The target is a general stress protein from Fructobacillus ficulneus. The site of interest is the edge of a beta sheet, together with a neighbouring helix and nearby loops.

Target sequence: MEHLLHNNVMAIKIQTQNGEIKVENDVIASVVGGATIANPGVVGMASRSALRDGMNQILNRENYGRGVVVSQTEAGVTVDVYIVVQYGMKLADISASVQRKVKYYLDSYLGIQVPEVNVIVQGIETKD

The starting design is a 64-residue minibinder: DIEVDLQELLLNPNTLGITFREAPDGFIVKLLVRDSDGKIREFEGELPPDPDTVKFKEKGVIDQ

Predicted complex (target, then binder):
């Protein structure tokens, strides 16, 4: 019977020709956070739980896990990234750049192929 | 209903977030806003590669 998987994956599993590899969510979040902030137009990571006028909209490095959601289904691995952007750049360009870089870093550093990266823009920083 | 510049939406403090999901022709864009009643409304639209504007359709209310 079908089960609706929620986003409580603590680790992801990767099938290889030699078996299954397990990668912890904290490791994934660290790589994703680093890849995300390295993009032009990204001011910083935001918390996924901040759905209100936010204190702490920009996460310190040790809290990147609060801005990354990893889900795994039979269709594959999905990564959601929460960001604050700089005014003046197209959001589509920023989002595409983040998606490409996150996919690249996860593959390069962890051997994880991620078919879907979603970018959630929660705030915008004007002039500066 | 209306084509909206995404950056102008983010300047509004009632805009809670804009989600970009990959699609073959660009992005599926989801918008979460808080209305005057405090309810969170969800809209969805499509964003072609250019311009950075979206026609949104309301999908429902999320908040309890």
């Amino acid at each position: 019977m079908e089960h609706l998987l929620h986003n409580n994956v603590m680790a992801i599993k990767i099938q290889t020709q030699n078996g299954e590899i397990k990668v912890e969510n904290d490791v994934i979040a660290s790589v994703v956070g680093g890849a995300t902030i390295a993009n032009p137009g990204v001011v910083g990571m935001a918390s996924r739980s901040a759905l209100r006028d936010g204190m702490n909209q920009i996460l310190n490095r040790e809290n990147y896990g609060r801005g990354v959601v990893v889900s795994q289904t039979e269709a594959g691995v999905t990564v959601d990234v929460y960001i604050v952007v700089q005014y003046g750049m197209k959001l589509a360009d920023i989002s595409a750049s983040v998606q490409r870089k996150v996919k690249y870093y996860l593959d390069s550093y962890l051997g994880i192929q991620v078919p879907e990266v979603n970018v959630i823009v929660q705030g915008i920083e004007t002039k500066d | 209903d209306i084509e909206v510049d995404l950056q102008e939406l983010l300047l509004n403090p009632n805009t809670l977030g804009i989600t970009f999901r990959e699609a073959p022709d660009g992005f599926i864009v989801k918008l979460l806003v808080r209305d005057s009643d405090g309810k969170i409304r969800e809209f969805e639209g499509e964003l072609p590669p250019d311009p950075d504007t979206v026609k949104f359709k309301e999908k429902g209310v999320i908040d309890q």

The binder's second strand pairs with target V119 and V121, while its helix rests against target Y87, L91 and I124. All structures here are computed, and each swap's effect is inferred from those predictions rather than measured. Every swap is made in the binder, on the best design so far, called the baseline.

## Design 1: F27→N

Problem: What does F27→N, on the binder's third strand, do?

Solution: Predicted affinity increases, and this becomes the baseline. The phenylalanine lies against target A92, S95, A96 and Q99, whereas asparagine hydrogen bonds to Q99. Binder E22 gains hydrogen bonds with target V117 and N118, and binder L47 reaches target A92, though binder R21 leaves target E116. The smaller side chain may let its neighbours settle closer.

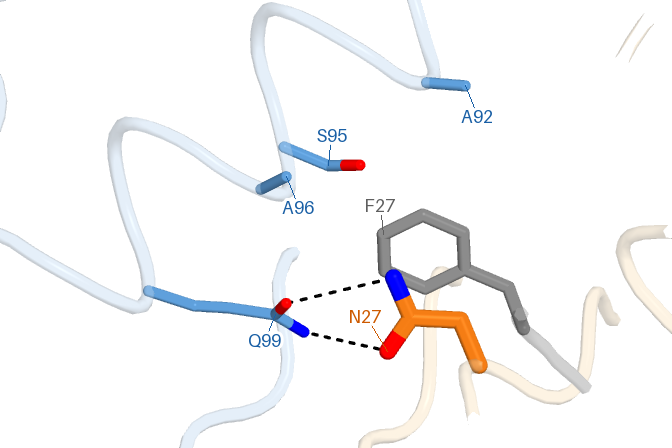
F27→N, with the old side chain gray, the new one orange, and target A92, S95, A96 and Q99 blue. Dashes in these pictures mark polar contacts in a single prediction; some don't hold up in repeat predictions, and the text doesn't count them.

## Design 2: R21→K

Problem: Does R21→K, on the second strand, make a difference?

Solution: It lowers predicted affinity, so the baseline stays. Arginine rests on target N118, but the lysine version docks differently, with K21 against target E24. Both side chains are positive, and the contacts don't explain the move.

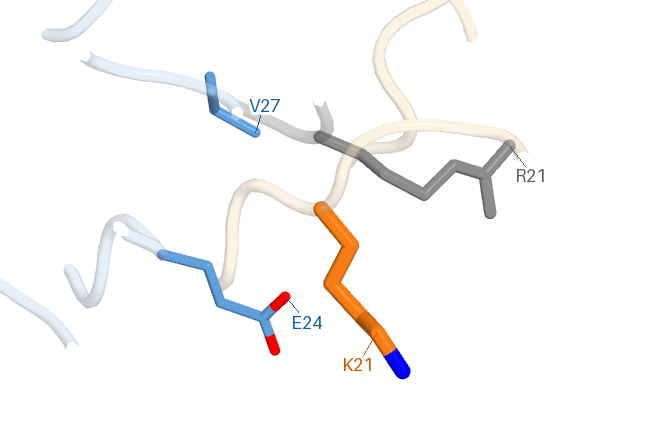
R21→K near target E24 and V27, with the old binder overlaid on the new pose.

## Design 3: D1→S/E3→Q/L6→S/R34→T

Problem: How does the binder respond to D1→S/E3→Q/L6→S/R34→T?

Solution: Predicted affinity drops sharply, and the binder cannot be placed reliably. Of the replaced residues, only L6 in the helix has a firm contact, with target L91, while R34 just grazes target R52. Losing the leucine's hydrophobic packing is a plausible cause, but no swap is isolated.

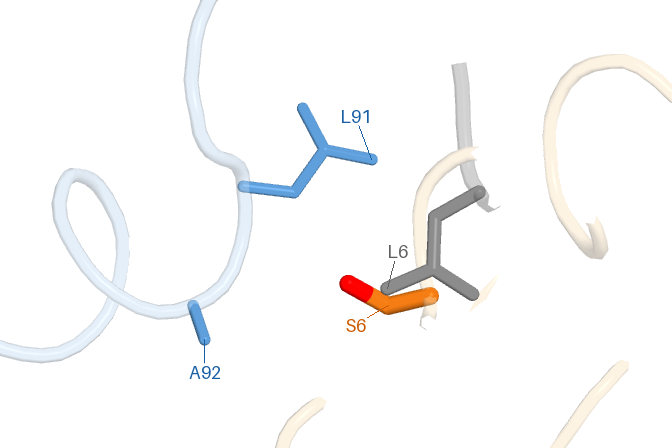
L6→S beside target L91 and A92.

## Design 4: I40→L

Problem: What follows from I40→L, on the fourth strand?

Solution: Predicted affinity is about the same, and the swap is not kept. Isoleucine only brushes target R52 and leucine has no lasting contact, so little seems at stake here.

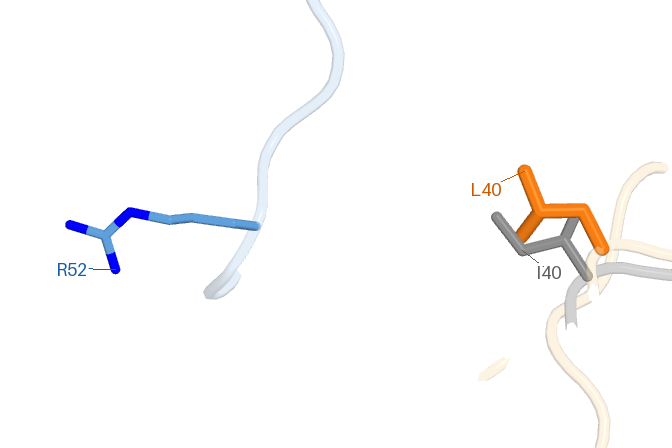
I40→L near target R52.

## Design 5: I18→F

Problem: What happens when I18→F puts a ring on the second strand?

Solution: There is a large decrease in predicted affinity. The backbone of I18 hydrogen bonds to that of target V121, while the variant has no dependable placement. Phenylalanine offers the same backbone, so its bulk may be what disturbs the pairing.

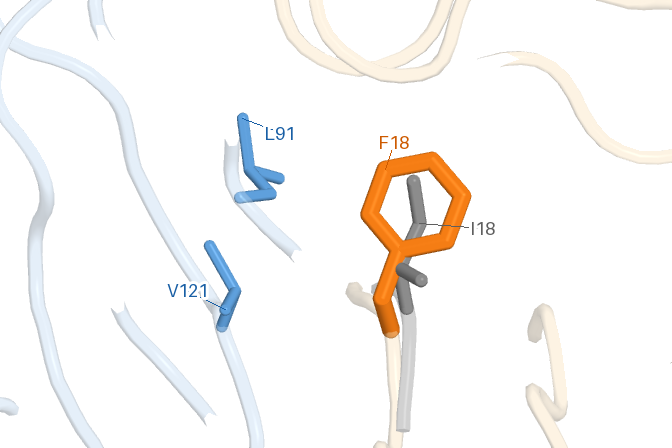
I18→F beside target L91 and V121.

## Design 6: F20→E

Problem: How does F20→E, further along that strand, fare?

Solution: Predicted affinity falls steeply, leaving no trustworthy model of the complex. F20 nestles among target L91, A92, S95 and V121, and its backbone pairs with V119. Glutamate would bring a charge into this largely hydrophobic patch, probably at a high cost in lost hydration.

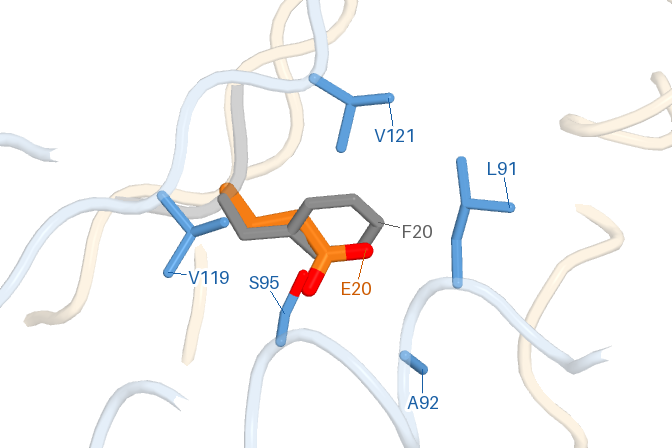
F20→E among target L91, A92, S95, V119 and V121.

## Design 7: Q7→E/I18→V/R21→K/E22→Q

Problem: What does Q7→E/I18→V/R21→K/E22→Q do across the helix and second strand?

Solution: It greatly decreases predicted affinity. Binder Q7 lies against target Y87, L91 and I124 and hydrogen bonds to the backbone of G88 and M89. Glutamate, which lacks the amide's hydrogen bond donor, keeps none of this. The binder's strand relocates to target E20, K22, E24 and D26, and the blame cannot be pinned on one swap.

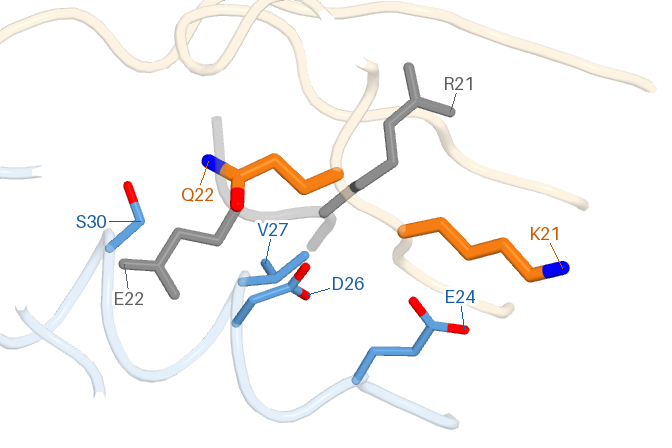
E22→Q and R21→K near target E24, D26, V27 and S30, with the old binder overlaid on the new pose.

## Design 8: E3→Q/L32→T

Problem: What comes of E3→Q/L32→T, on the first and third strands?

Solution: Predicted affinity hardly moves, and the baseline stands. Position 3 has no stable target contact either way, and threonine gives up only a glancing touch of target L51. Both positions appear peripheral here.

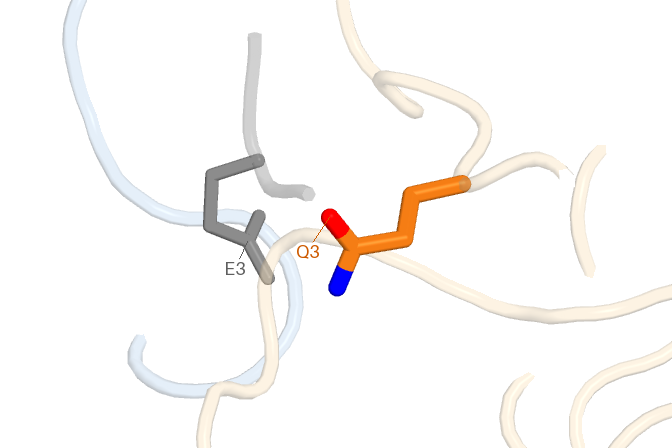
E3→Q, with the old binder overlaid on the new pose and no target residue close enough to draw.

## Design 9: E22→T

Problem: What is the effect of E22→T, on the second strand?

Solution: Predicted affinity decreases. Glutamate forms a salt bridge with target K103 and also contacts Q99, E116, V117 and N118. Threonine hydrogen bonds to target Q99 and pairs with V117 through its backbone, but loses K103. It is probably too short to reach that lysine.

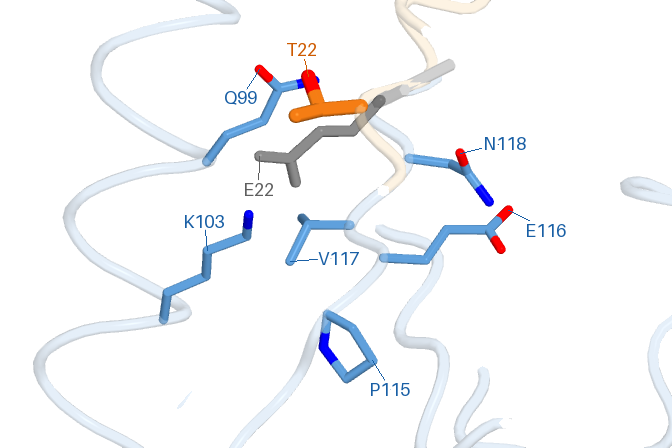
E22→T with target Q99, K103, E116, V117 and N118.

## Design 10: E22→Q/L32→I

Problem: How does E22→Q/L32→I, on the second and third strands, compare?

Solution: Predicted affinity is far lower, and no convincing arrangement emerges. Neutral glutamine cannot keep the salt bridge to target K103, while branched isoleucine could alter packing where L32 skims target L51. Either or both may be responsible.

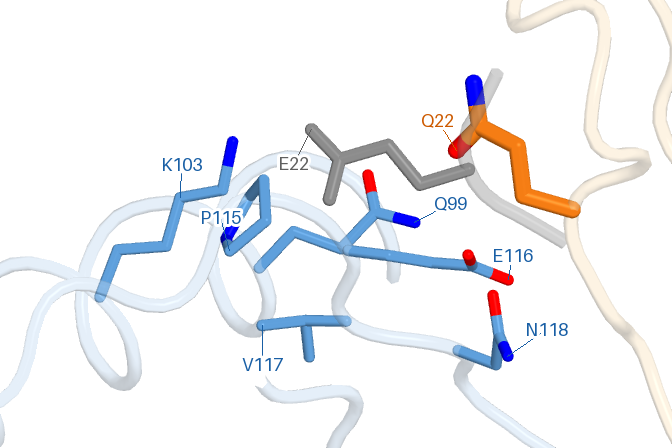
E22→Q overlaid on the baseline pose, near target Q99, K103, E116, V117 and N118.

## Design 11: L16→A/I18→S/F20→Y/I40→A

Problem: What happens with L16→A/I18→S/F20→Y/I40→A, mostly on the second strand?

Solution: A steep decrease in predicted affinity follows, with the binder's position left uncertain. L16 and I40 scarcely meet the target, but I18 and F20 pair with target V121 and V119. Trimming hydrophobic side chains may loosen the binder's fold, and tyrosine's hydroxyl may suit the patch around target L91 poorly. These effects cannot be separated.

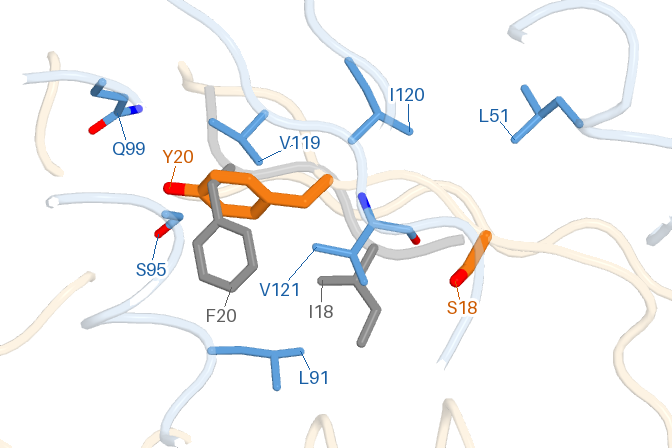
F20→Y and I18→S overlaid on the baseline pose, near target L91, S95, V119 and V121.

## Design 12: E3→W/Q64→N

Problem: Does E3→W/Q64→N, near the chain's ends, change anything?

Solution: Predicted affinity stays roughly level, so neither swap is carried forward. Even tryptophan finds no steady partner from position 3, and binder N64 only flanks target R52 lightly.

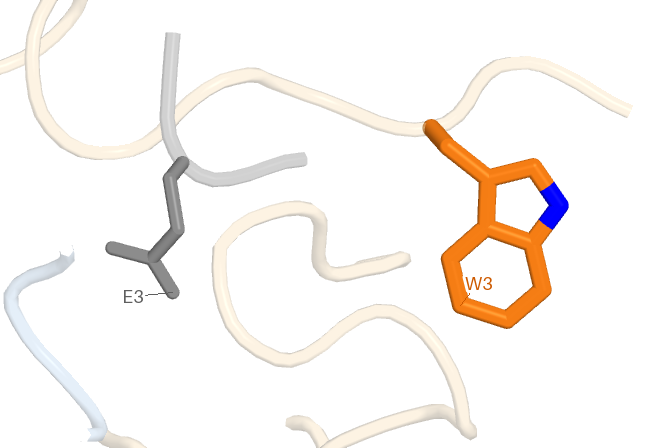
E3→W, with the old binder overlaid on the new pose and no target residue within drawing range.

## Design 13: V33→S

Problem: What does the polar swap V33→S do on the third strand?

Solution: It leaves predicted affinity essentially unchanged and is not kept. Neither side chain engages the target. Binder R21 gains a salt bridge with target E116 as binder E22 rearranges its hydrogen bonds, with no evident net benefit.

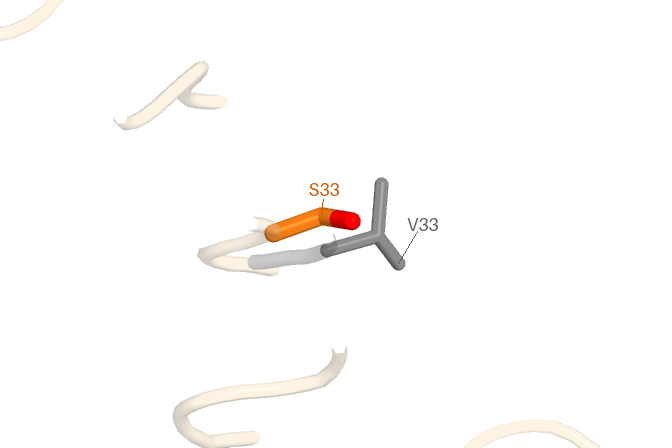
V33→S, with no target residue near enough to show.

## Design 14: G17→Q/R21→K

Problem: How does G17→Q/R21→K, both on the second strand, turn out?

Solution: Predicted affinity rises, and both swaps join the baseline. Glycine hardly reaches target V121, whereas glutamine lies against I120 and Q122 and hydrogen bonds to the latter. Binder K21 keeps the contact with target N118 and forms a salt bridge with E116. Since R21→K alone lowers predicted affinity, Q17 likely supplies the gain or enables the lysine to contribute.

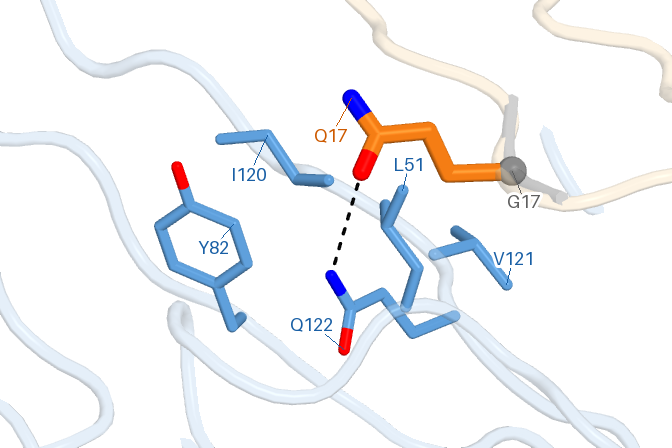
G17→Q with target L51, Y82, I120, V121 and Q122.

## Design 15: I18→V/T19→I/E22→Q/P51→D

Problem: What results from I18→V/T19→I/E22→Q/P51→D, in the second strand and a loop?

Solution: Predicted affinity increases, making this the baseline. V18 retains the backbone pairing with target V121. The more hydrophobic I19 adds target H3 and L4 to threonine's contact with I120, and Q22 replaces the salt bridge to target K103 with a hydrogen bond. D51 touches target A92 less than proline does, but its neighbours D50 and D52 gain contacts with target K90 and L91.

The credit belongs to the set. I18→V and E22→Q also occur in designs with much lower predicted affinity, so context seems to matter.

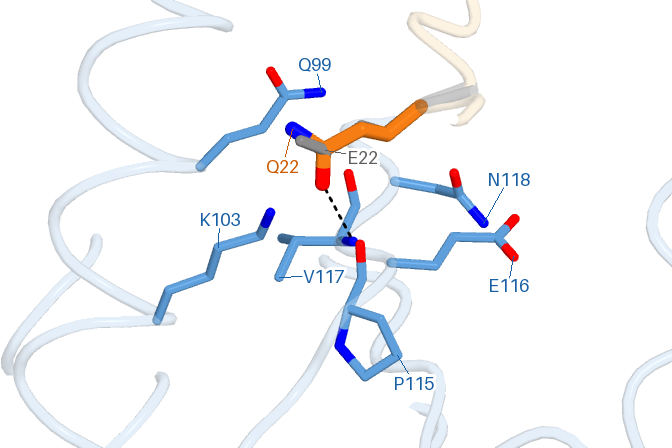
E22→Q beside target Q99, K103, E116, V117 and N118.

## Design 16: I2→P/N12→E

Problem: What about I2→P/N12→E, in the first strand and the loop after the helix?

Solution: There is little change in predicted affinity, and the baseline holds. Position 2 has no regular target partner before or after. The backbone hydrogen bond from binder N12 to target R52 disappears, which suggests it is dispensable.

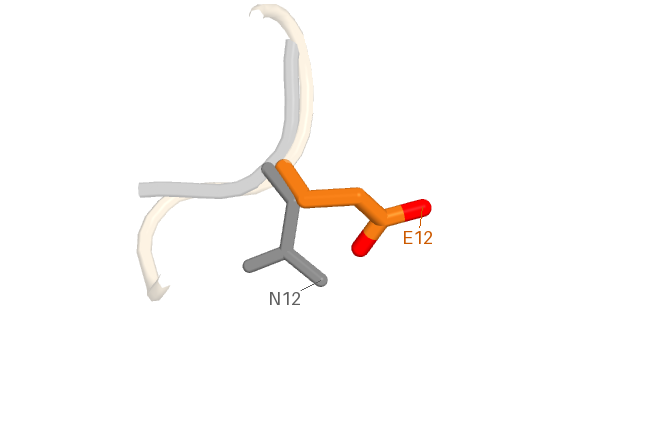
N12→E, with no target residue close enough to draw.

## Design 17: Q17→N/K21→R/Q22→E/N27→F

Problem: Where does Q17→N/K21→R/Q22→E/N27→F, on the second and third strands, lead?

Solution: Predicted affinity decreases sharply, and the swaps are dropped. The shorter N17 still meets target I120 but loses the hydrogen bonds to H3 and Q122. Binder R21 lacks the lysine's salt bridge with target E116. Binder E22 restores the bridge to target K103 but loses the bonds to V117 and N118, while binder F27 returns to target A92, S95 and A96. This mirrors design 1, hinting that the ring hinders the strand's fit, though no swap is isolated here.

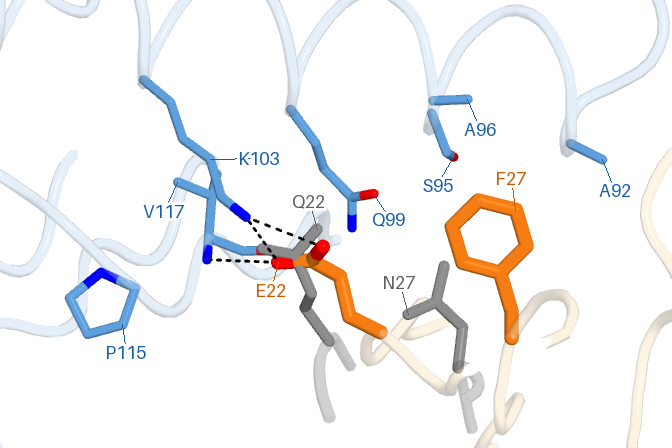
Q22→E and N27→F with target A92, S95, A96, Q99, K103 and V117.

## What this target wants

The best is design 15, with a confidently modelled interface and far higher predicted affinity than the start. It carries G17→Q/I18→V/T19→I/R21→K/E22→Q/F27→N/P51→D.

Final sequence: DIEVDLQELLLNPNTLQVIFKQAPDGNIVKLLVRDSDGKIREFEGELPPDDDTVKFKEKGVIDQ

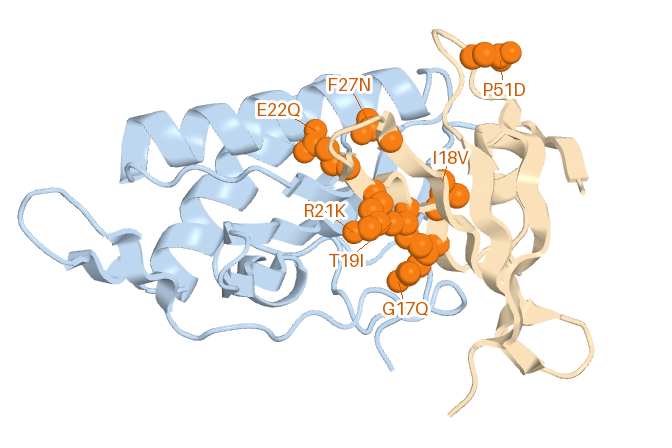
The final complex, with the target pale blue, the binder pale orange and side chains that differ from the start as orange spheres.

The predictions favor a binder strand, positions 17 to 22, that extends the target's sheet at V119 and V121. At its centre, they favor phenylalanine at 20 for the hydrophobic patch around target L91, and compact valine or isoleucine at 18. The best combination adds glutamine at 17 for target Q122, isoleucine at 19 for H3, L4 and I120, and lysine at 21 for E116. Position 22 appears to need a polar side chain long enough to reach target K103, and small, polar asparagine is preferred at 27. In the binder's helix, L6, Q7, L10 and L11 cover the surface around target Y87, L91 and I124, with Q7 bonding to the target's backbone, although none is tested alone.

The predictions argue against a ring at binder position 18 or 27, a negative charge at 20 and a short side chain at 22. Even mild swaps such as R21→K and E22→Q are favored only in particular company, while those tried at 2, 12, 33 and 64 make little predicted difference.